# Antibody Fv variants against an SRCR domain of human M160

The target is a scavenger receptor cysteine-rich (SRCR) domain of the human scavenger receptor cysteine-rich type 1 protein M160. The site centres on a strand, flanked by a helix and several loops.

Target sequence: IRVRGGDTECSGRVEIWHAGSWGTVCDDSWDLAEAEVVCQQLGCGSALAALRDASFGQGTGTIWLDDMRCKGNESFLWDCHAKPWGQSDCGHKEDAGVRCS

Starting Fv: VH: QVQLVESGGGVVRPGRSLRLSCAASGFTLIKYHMNWVRQAPGKGLEWVAYIGGFKGMTYYRDSVKGRFTISRDDSKNTLYLQMNSLRTEDTAVYYCARLPQFVRGGKGAEPSEDVWGLGTTVTVSS VL: DIVMTQSPLSLSVTPGEPASISCRSSQSLLFIEPFSLLDWYLQKPGHSPQLLIYLGSNRASGVPDRFSGSGSGTEYTLKISRVEAEDVGVYYCMQKYKNPPTFGQGTKLEIK

The predicted pose of the binder on its target:
């Protein structure tokens, strides 16, 4: 997992390495619980913001995760409830991002 | 009604301990950064500590690090500040606060509303 | 730590007249244009603080439109277009760009 295009190394569009390529996460149901899991997974502290609508620019490739519903304490983003890998009706205008602390 | 109520303040001698409590109602503490902010008599606001949402990462101002511990009890929806080795410079009104975080959707930013308690007074004097 | 410097520290304003308060940070607070990780609070006499402006320029819920925030980078301004008696109190800027969050010294607003 990584973030790209942000103001710090702990800020940006969320990208996930899966099945041999980098892809993005759709912002459907994207909230502070999902952002928290990303920030913790990155070692970037707690989430200050959850960003929708490709606020850090559009990514490319497959949209790997969609309809994320995290409790907020999962070790990895893909441990949260979501649609199956690669199943999304989103476009990259809907890429999710975070701002960690 | 969204509300924060602090308790546990009092008058103590230097070197003693106090535990502040902050009971939340109308929202679930675990979802949010929760803060302690203090104000010495006649002085400005000073951030003390926060605990992050969910896993609960903690951060402290340097002058209290190692002496103060922020924590929460999710089952009681209550935030705590354990204050050990109190000093006269810790004398202040202590506020419990939920300060804005945000989810940006559509065209704008949508913060959580700020919520402050009324404060609890801690006086450290010999 | 990021140092927040407010000016003026005290301001006396005739009712109905404008007021302006500056806040300077020791480093940029810019997040994503036009948003900065800087908030403004008002503490009325005898009360807890309350949020006025978040992310540099966005009014909090219930805040009258006579309050506005502007600025970017290291310079920020809170303006009150027509000061009213209820605006009396101490105004604080606060950065949340970097831990630890820090407040400015406060600006006391009084009515002449």
């Amino acid at each position: 997992i990584r973030v790209r295009g942000g103001d710090t190394e702990c800020s940006g569009r969320v990208e996930i390495w899966h099945a041999g390529s980098w892809g993005t996460v759709c912002d459907d149901s994207w909230d502070l619980a999902e952002a928290e899991v990303v920030c913790q997974q990155l070692g970037c502290g707690s989430a200050l913001a959850a960003l929708r609508d490709a606020s850090f620019g559009q990514g490319t490739g497959t949209i790997w995760l969609d309809d994320m519903r995290c409790k907020g304490n999962e070790s990895f983003l893909w441990d949260c409830h979501a649609k199956p890998w690669g199943q999304s009706d989103c476009g990259h205008k809907e890429d999710a991002g975070v701002r960690c602390s | 009604q969204v509300q924060l109520v602090e308790s546990g303040g009092g008058v103590v001698r230097p070197g003693r301990s106090l535990r502040l409590s902050c009971a939340a109602s109308g929202f679930t503490l675990i979802k949010y950064h929760m803060n302690w902010v203090r104000q010495a008599p006649g002085k400005g606001l000073e951030w003390v500590a926060y605990i992050g949402g969910f896993k609960g990462m903690t951060y402290y101002r340097d002058s209290v690090k190692g002496r103060f511990t922020i924590s929460r009890d999710d089952s009681k929806n209550t935030l705590y500040l354990q204050m050990n080795s109190l000093r006269t410079e810790d004398t202040a009104v202590y506020y419990c606060a939920r300060l804005p975080q945000f989810v940006r959707g559509g065209k704008g930013a949508e913060p959580s509303e700020d919520v402050w308690g009324l404060g609890t007074t801690v006086t450290v004097s010999s | 730590d990021i140092v927040m410097t407010q000016s003026p520290l005290s301001l006396s304003v005739t009712p109905g007249e404008p007021a302006s308060i500056s806040c300077r940070s020791s480093q940029s607070l810019l997040f994503i244009e036009p948003f900065s990780l800087l908030d403004w609070y008002l503490q009325k006499p005898g009360h807890s603080p309350q949020l006025l402006i978040y992310l540099g320029s966005n009014r909090a819920s219930g805040v009258p439109d006579r309050f506005s925030g502007s600025g970017s980078g290291t310079e920020y301004t809170l303006k009150i277009s027509r000061v009213e008696a209820e605006d009396v109190g101490v105004y604080y800027c606060m950065q949340k760009y970097k831990n630890p969050p820090t407040f400015g010294q406060g600006t006391k607003l009084e009515i002449k």

Numbering is sequential along each chain and follows no antibody scheme. Binder residues carry the prefix VH or VL, and unprefixed residues belong to the target. All structures and binding effects described here are computed, not measured.

In the starting complex, CDR-H3 pairs its backbone with the target from L48 to R52. CDR-H2 meets the helix at E36 and Q40, while VL reaches L48, L51, F56, R99 and D7. Each design is made from, and compared with, the best one so far, called the template.

## CDR-H2 at the helix and CDR-H3 along the strand

The first design combines VH Y50L, VH F54V, VH Q101V and VL I32W, and is predicted to bind far less tightly. In the template, VH Y50 hydrogen-bonds to S101, VH F54 lies between the helix and the K71 loop, VH Q101 bonds to the A47 backbone, and VL I32 touches F56. The variant cannot be placed reliably on the target. Losing polar anchors may contribute, but no single substitution can be blamed.

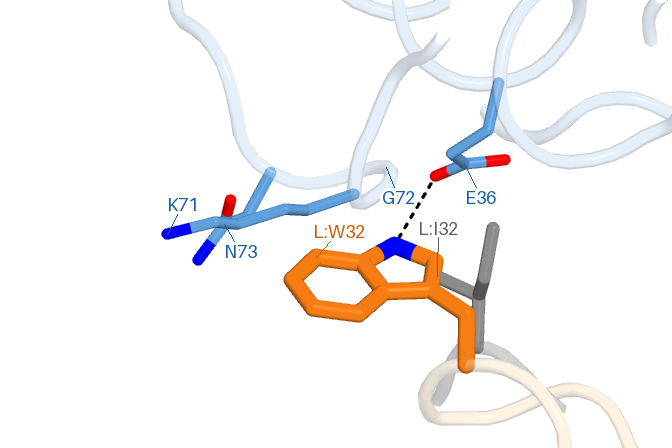
VL I32W with target E36, K71, G72 and N73, the old binder overlaid on the new pose (old side chain gray, new orange, target blue). These views use one predicted model apiece and draw its polar contacts as dashes; the description keeps to bonds found in a majority of the models.

Should VH R104W be made in CDR-H3, recognition is expected to improve. Tryptophan keeps the arginine's backbone pairing with A50 and R52 and a hydrogen bond to S55, and adds contact with L51. Covering that hydrophobic side chain plausibly supplies the gain, although VL Y97 also shifts against D7 and T8. This design becomes the template.

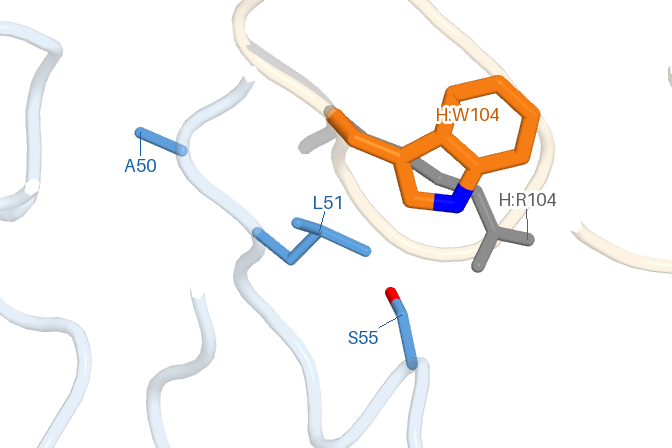
VH R104W with target A50, L51 and S55.

When VH K55P is introduced in CDR-H2, the modelled complex is far weaker. The lysine rests against Q40 and N73, whereas the proline variant has no dependable binding geometry. Proline restricts the backbone and lacks an amide hydrogen, so it may distort the loop.

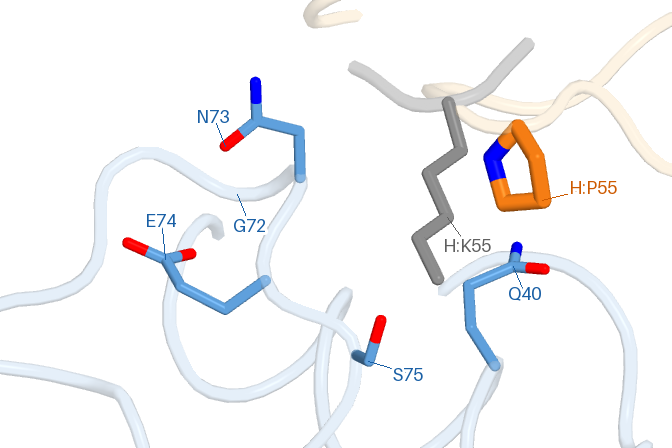
VH K55P with target Q40 and the G72 to S75 loop.

Following VH G53M, also in CDR-H2, the target is predicted to be bound about as well as by the template. Glycine only grazes E36 and S46, while methionine reaches L32, E36 and A47 and bonds to S46 through its backbone. However, VH Q101 loses its hold on L32 and A47, so the changes may cancel.

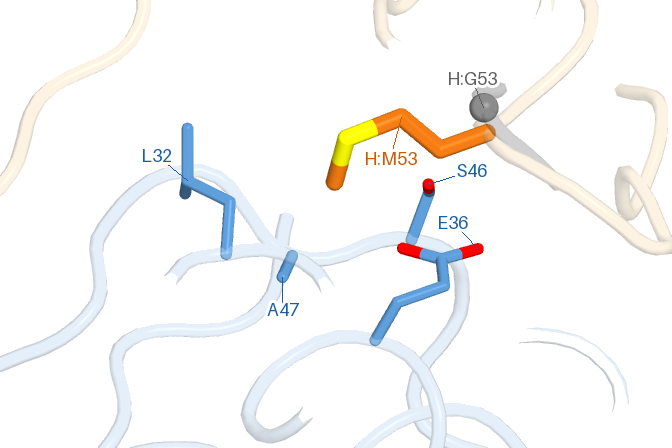
VH G53M with target L32, E36, S46 and A47.

VH W104I, by prediction, leaves the Fv binding far more tightly. Isoleucine gives up the S55 hydrogen bond but retains the backbone pairing and the L51 contact. Nearby, VL F31 gains A49, and VL I32 gains L51 and S55. A compact, branched hydrophobe seems to cover L51 while letting the surrounding surfaces fit more closely. This design becomes the template.

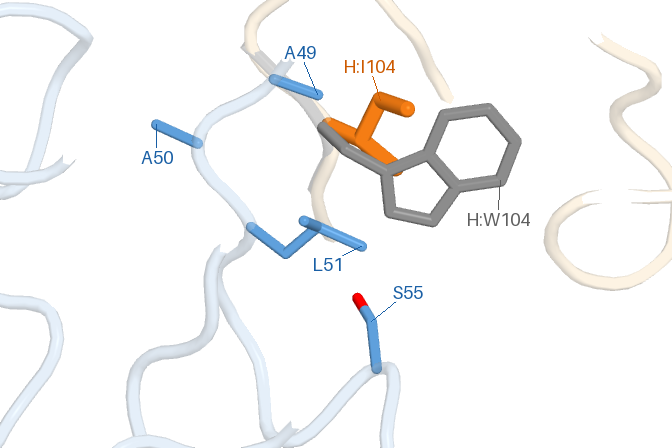
VH W104I with target A49, A50, L51 and S55.

Should VH G53M be made on this new template, predicted recognition continues essentially unaltered. The glycine's backbone bond to Q40 gives way to one with S46, and methionine lies against L32 and E36. VH F54 loses E36 and VH V103 loses L32, so methionine again appears to take over surface that other residues already cover.

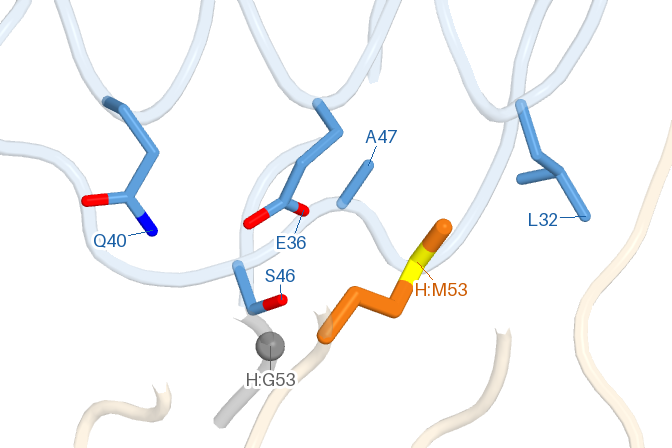
VH G53M with target L32, E36, Q40, S46 and A47.

When VH F54Y, M57N, F102Y and V103I are introduced together, the computed complex is about as tight as before. In CDR-H2, VH Y54 adds a hydrogen bond to the K71 backbone and VH N57 adds one to Q40. In CDR-H3, VH Y102 preserves the strand pairing, while VH I103 keeps R52 but loses L32. The new bonds may do little more than replace bonds to water.

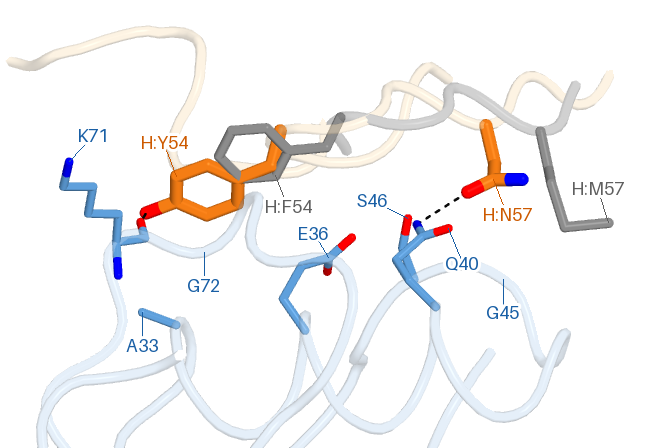
VH F54Y and M57N with target E36, Q40, G45, K71 and G72.

Following VH V103I alone, the target is expected to be bound about as well as by the template. The longer side chain stays against R52 and exchanges L32 for D31. Its extra carbon apparently moves the contact without improving it, and the template keeps valine.

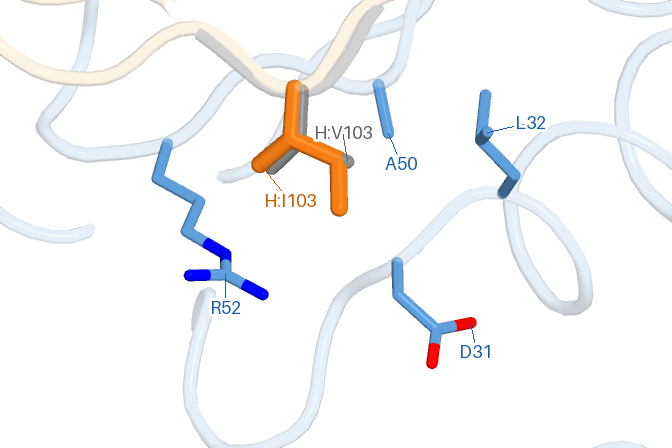
VH V103I with target D31, L32, A50 and R52.

## The VL edge and the neighbouring VH loops

The combination of VH K55N, VH M57P, VL F31L and VL Y97W is predicted to leave binding about as tight. VH N55 largely withdraws from Q40, and VH P57 still meets G45. In CDR-L1, VL L31 keeps R99 but gives up A49, L51 and F56. In CDR-L3, VL W97 loses the hydrogen bond to D7 and retains the backbone bond to R99. The lost contacts seem dispensable, at least in this combination.

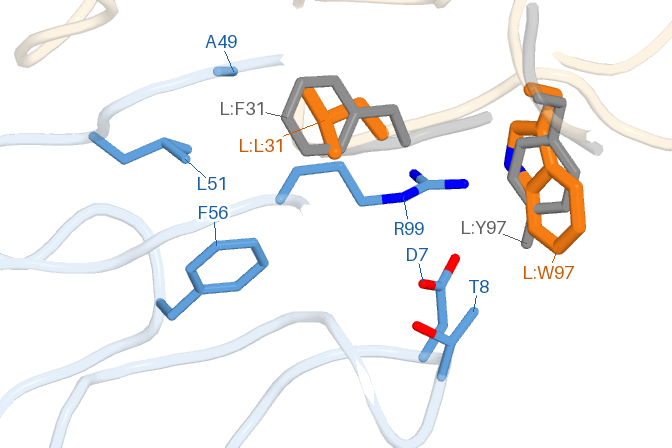
VL F31L and Y97W with target D7, T8, A49, L51, F56 and R99.

Should VH G53Q, VH F54Q, VH P100F and VL Y97E be made, recognition is expected to deteriorate slightly. The glutamines add hydrogen bonds to E36 and to the L32 and K71 backbones, while VH F100, like the proline, only skims L48. VL E97 forms a salt bridge with R99 but brings a negative charge close to D7. That repulsion may contribute, as may the loss of CDR-H3 contacts from VH V103 to R52 and VH G106 to D53.

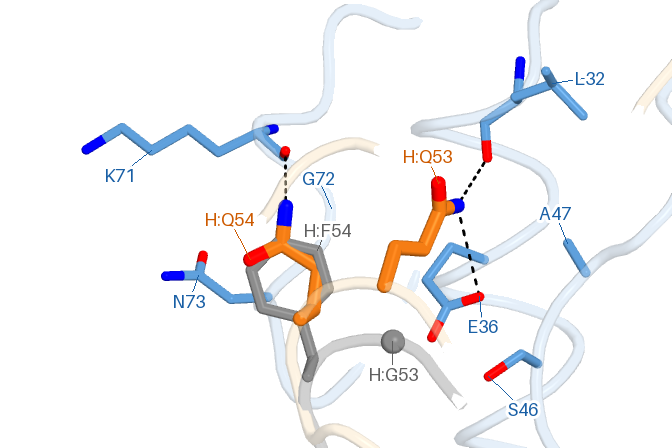
VH F54Q and G53Q with target L32, E36, K71, G72 and N73.

When VH I104F is introduced, the predicted complex is far weaker. Phenylalanine keeps the backbone pairing and L51 and also touches S55, while VL F31 loses A49 and L51. Those losses are tolerated in the earlier design containing VL F31L, so the contacts alone do not explain the drop. Since tryptophan also falls well short of isoleucine, a broad, flat ring probably fits here less well than a branched aliphatic chain.

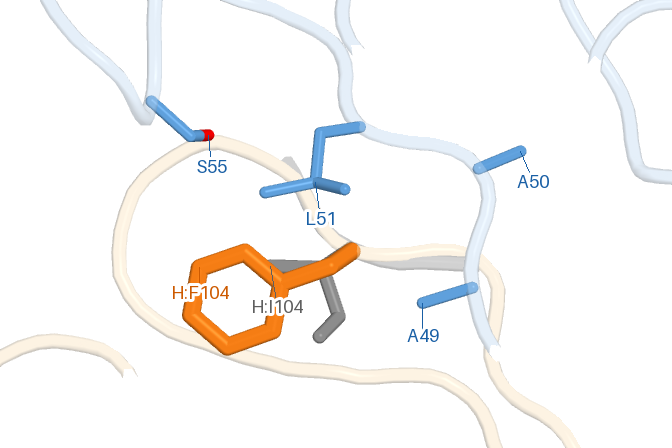
VH I104F with target A49, A50, L51 and S55.

Following VH F102Y alone, modelled binding is on a par with the template. Both rings lie against L48, and both residues pair with the backbone of L48 and A50. The added hydroxyl finds no target partner, which is consistent with its lack of effect.

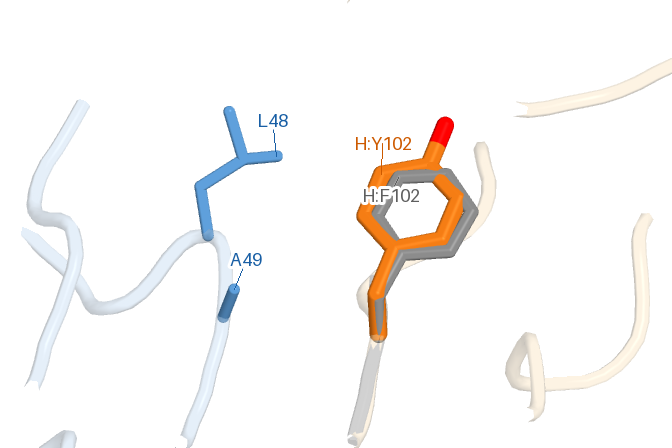
VH F102Y with target L48 and A49.

Together, VH K55N, VH Q101K, VH F102Y and VL Y97F are expected to leave the Fv binding about as tightly. VH K101 keeps the glutamine's contacts with L32 and A47, adding a salt bridge to E36 and a hydrogen bond to S46. VH N55 also bonds to E36, VH Y102 behaves as before, and VL F97 lacks the hydroxyl that engages D7. The cost of stripping water from charged groups may offset the new interactions.

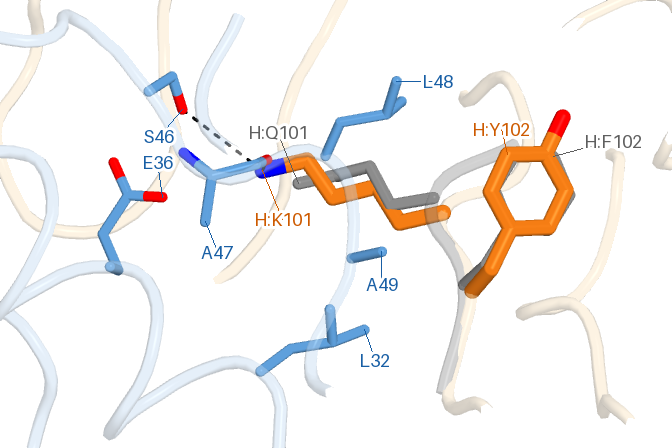
VH Q101K and F102Y with target L32, E36 and S46 to A49.

## The S46 and D53 loops at either end of the strand

Should VH H33L, VH F102Y, VH G106K and VL A60D be made, computed recognition stays much the same. In CDR-H1, VH L33 only brushes S46, against which the histidine sits. VH K106 keeps the glycine's backbone bond to D53 and now also leans on that residue. VH Y102 maintains the strand pairing, and VL position 60 makes no lasting target contact in either form. Small gains and losses may balance.

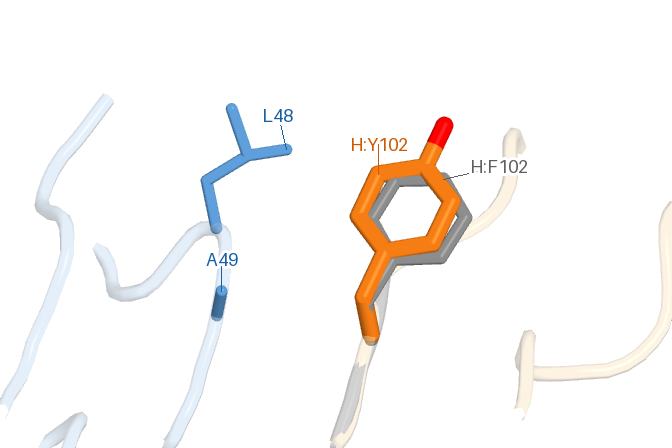
VH F102Y beside target L48 and A49.

When VH V103Q is introduced, the predicted strength of the complex is little different. Glutamine contacts D31 and L32, where valine contacts L32 and R52. Acceptance of a polar side chain suggests a partly exposed position, in keeping with the charged target residues around it.

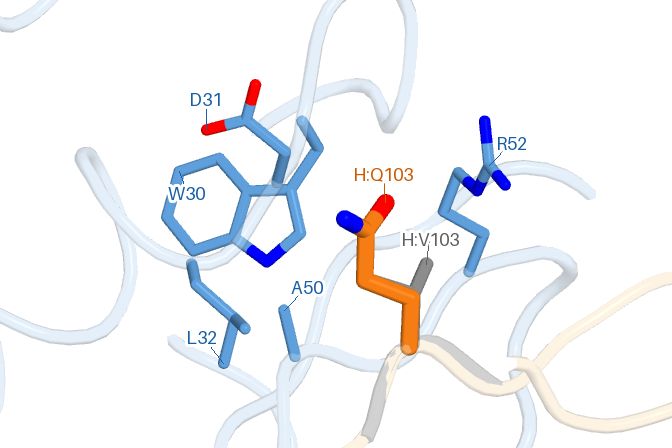
VH V103Q with target W30, D31, L32, A50 and R52.

Following VH G106K, VH S112T, VL F31L and VL K96Q, the target is predicted to be bound slightly better than by the template. VH K106 again lies against the acidic D53, and VH T112 comes just within reach of L32. VL L31 retains only R99, VL Q96 preserves the lysine's contact with L48, and VL I32 loses L51. Charge complementarity near D53 may help, but VH G106K and VL F31L each also occur in a neutral design, and no substitution is isolated. All four pass into the template.

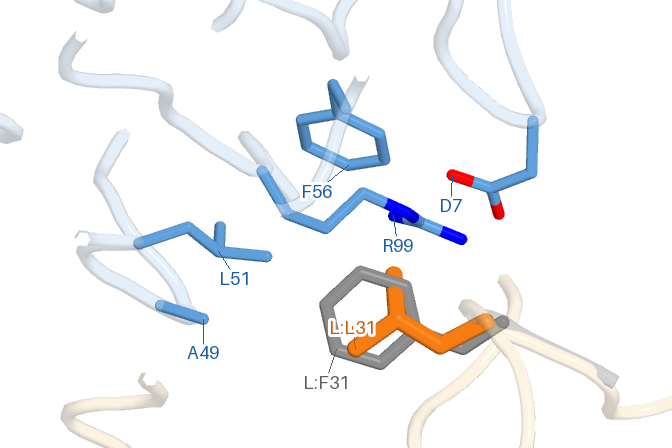
VL F31L with target D7, A49, L51, F56 and R99.

VH H33R is predicted to leave the Fv binding about as tightly. Histidine rests on S46 and bonds to the A47 backbone. Arginine keeps that bond and adds bonds to the side chain and backbone of S46. Meanwhile VH Y50 loses its bond to S101 and VH V103 leaves L32, which may offset the gain.

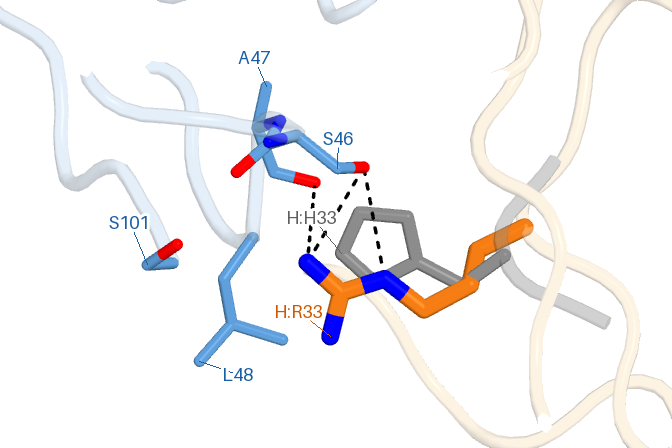
VH H33R with target S46, A47, L48 and S101.

Should VH G52N, G53T, Q101Y and K106L be made, recognition is expected to deteriorate. VH N52 and VH T53 both hydrogen-bond to E36, and VH L106 preserves the contacts with D53. VH Y101 keeps L32 but loses L48 and the bond to the A47 backbone. VH H33 also loses its A47 bond, and VH F102 no longer rests on L48. Disruption at the start of the strand plausibly outweighs the new bonds to the helix.

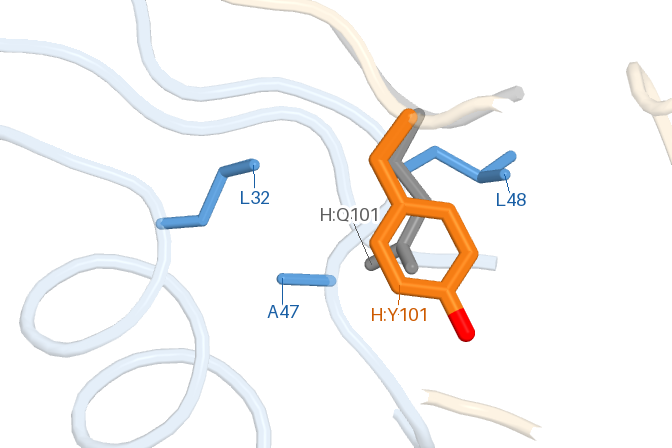
VH Q101Y with target L32, A47 and L48.

When VH V103Y is introduced, the modelled complex is about as tight as that of the template. Like glutamine, tyrosine touches D31 and L32 and gives up R52. The position seems open enough to take a ring without benefiting from it, and valine is retained.

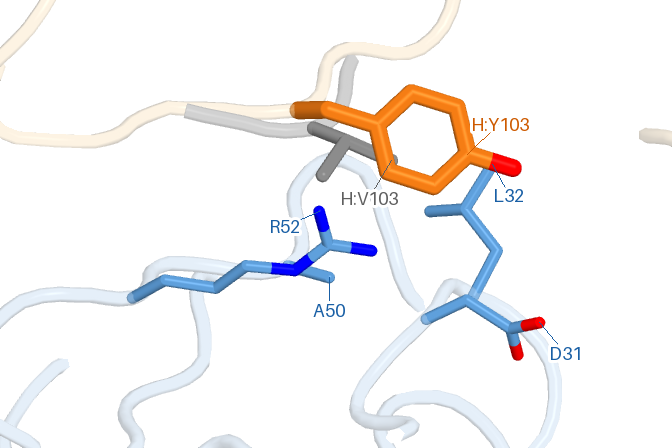
VH V103Y with target D31, L32, A50 and R52.

## The interface as a whole

The best design carries VH R104I, VH G106K, VH S112T, VL F31L and VL K96Q. It is predicted to bind far better than the starting Fv, and its interface is modelled with confidence.

Final Fv: VH: QVQLVESGGGVVRPGRSLRLSCAASGFTLIKYHMNWVRQAPGKGLEWVAYIGGFKGMTYYRDSVKGRFTISRDDSKNTLYLQMNSLRTEDTAVYYCARLPQFVIGKKGAEPTEDVWGLGTTVTVSS VL: DIVMTQSPLSLSVTPGEPASISCRSSQSLLLIEPFSLLDWYLQKPGHSPQLLIYLGSNRASGVPDRFSGSGSGTEYTLKISRVEAEDVGVYYCMQQYKNPPTFGQGTKLEIK

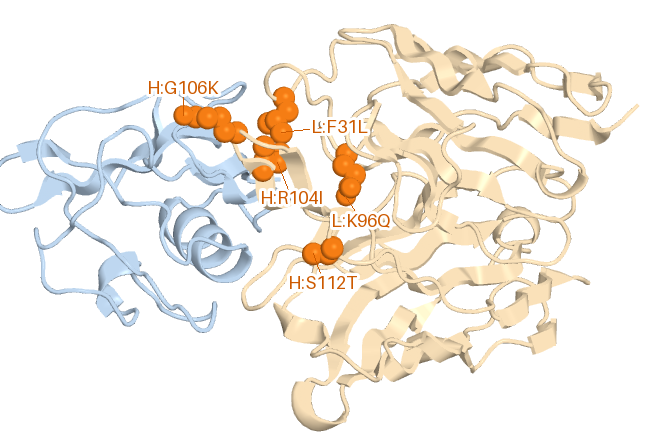
The final complex, with the target pale blue, the binder pale orange and side chains that differ from the start as orange spheres.

The predictions favor a CDR-H3 that pairs its backbone with L48, A50 and R52 through VH positions 102 and 104. The clearest side-chain preference is at VH 104, beside L51, where tryptophan improves on arginine and compact isoleucine far surpasses either aromatic residue tried. VH 102 takes phenylalanine or tyrosine against L48, and VH 103 tolerates aliphatic, polar and aromatic residues. At VH 101, the favored designs have a side chain that donates a hydrogen bond to the A47 backbone, either glutamine or lysine. Valine and tyrosine appear there only in combinations with weaker predicted binding.

Around this core, the best model places VH H33 at S46, VH F54 between the helix and the G72 loop, VH K106 against D53, VL I32 against F56, and VL Y97 at D7 and R99. Extra hydrogen bonds around E36, Q40 and S46 bring no evident gain. The predictions argue against proline at VH 55 and an aromatic ring at VH 104 and, less certainly, against an acidic residue beside D7 or changes that break the bonds to A47.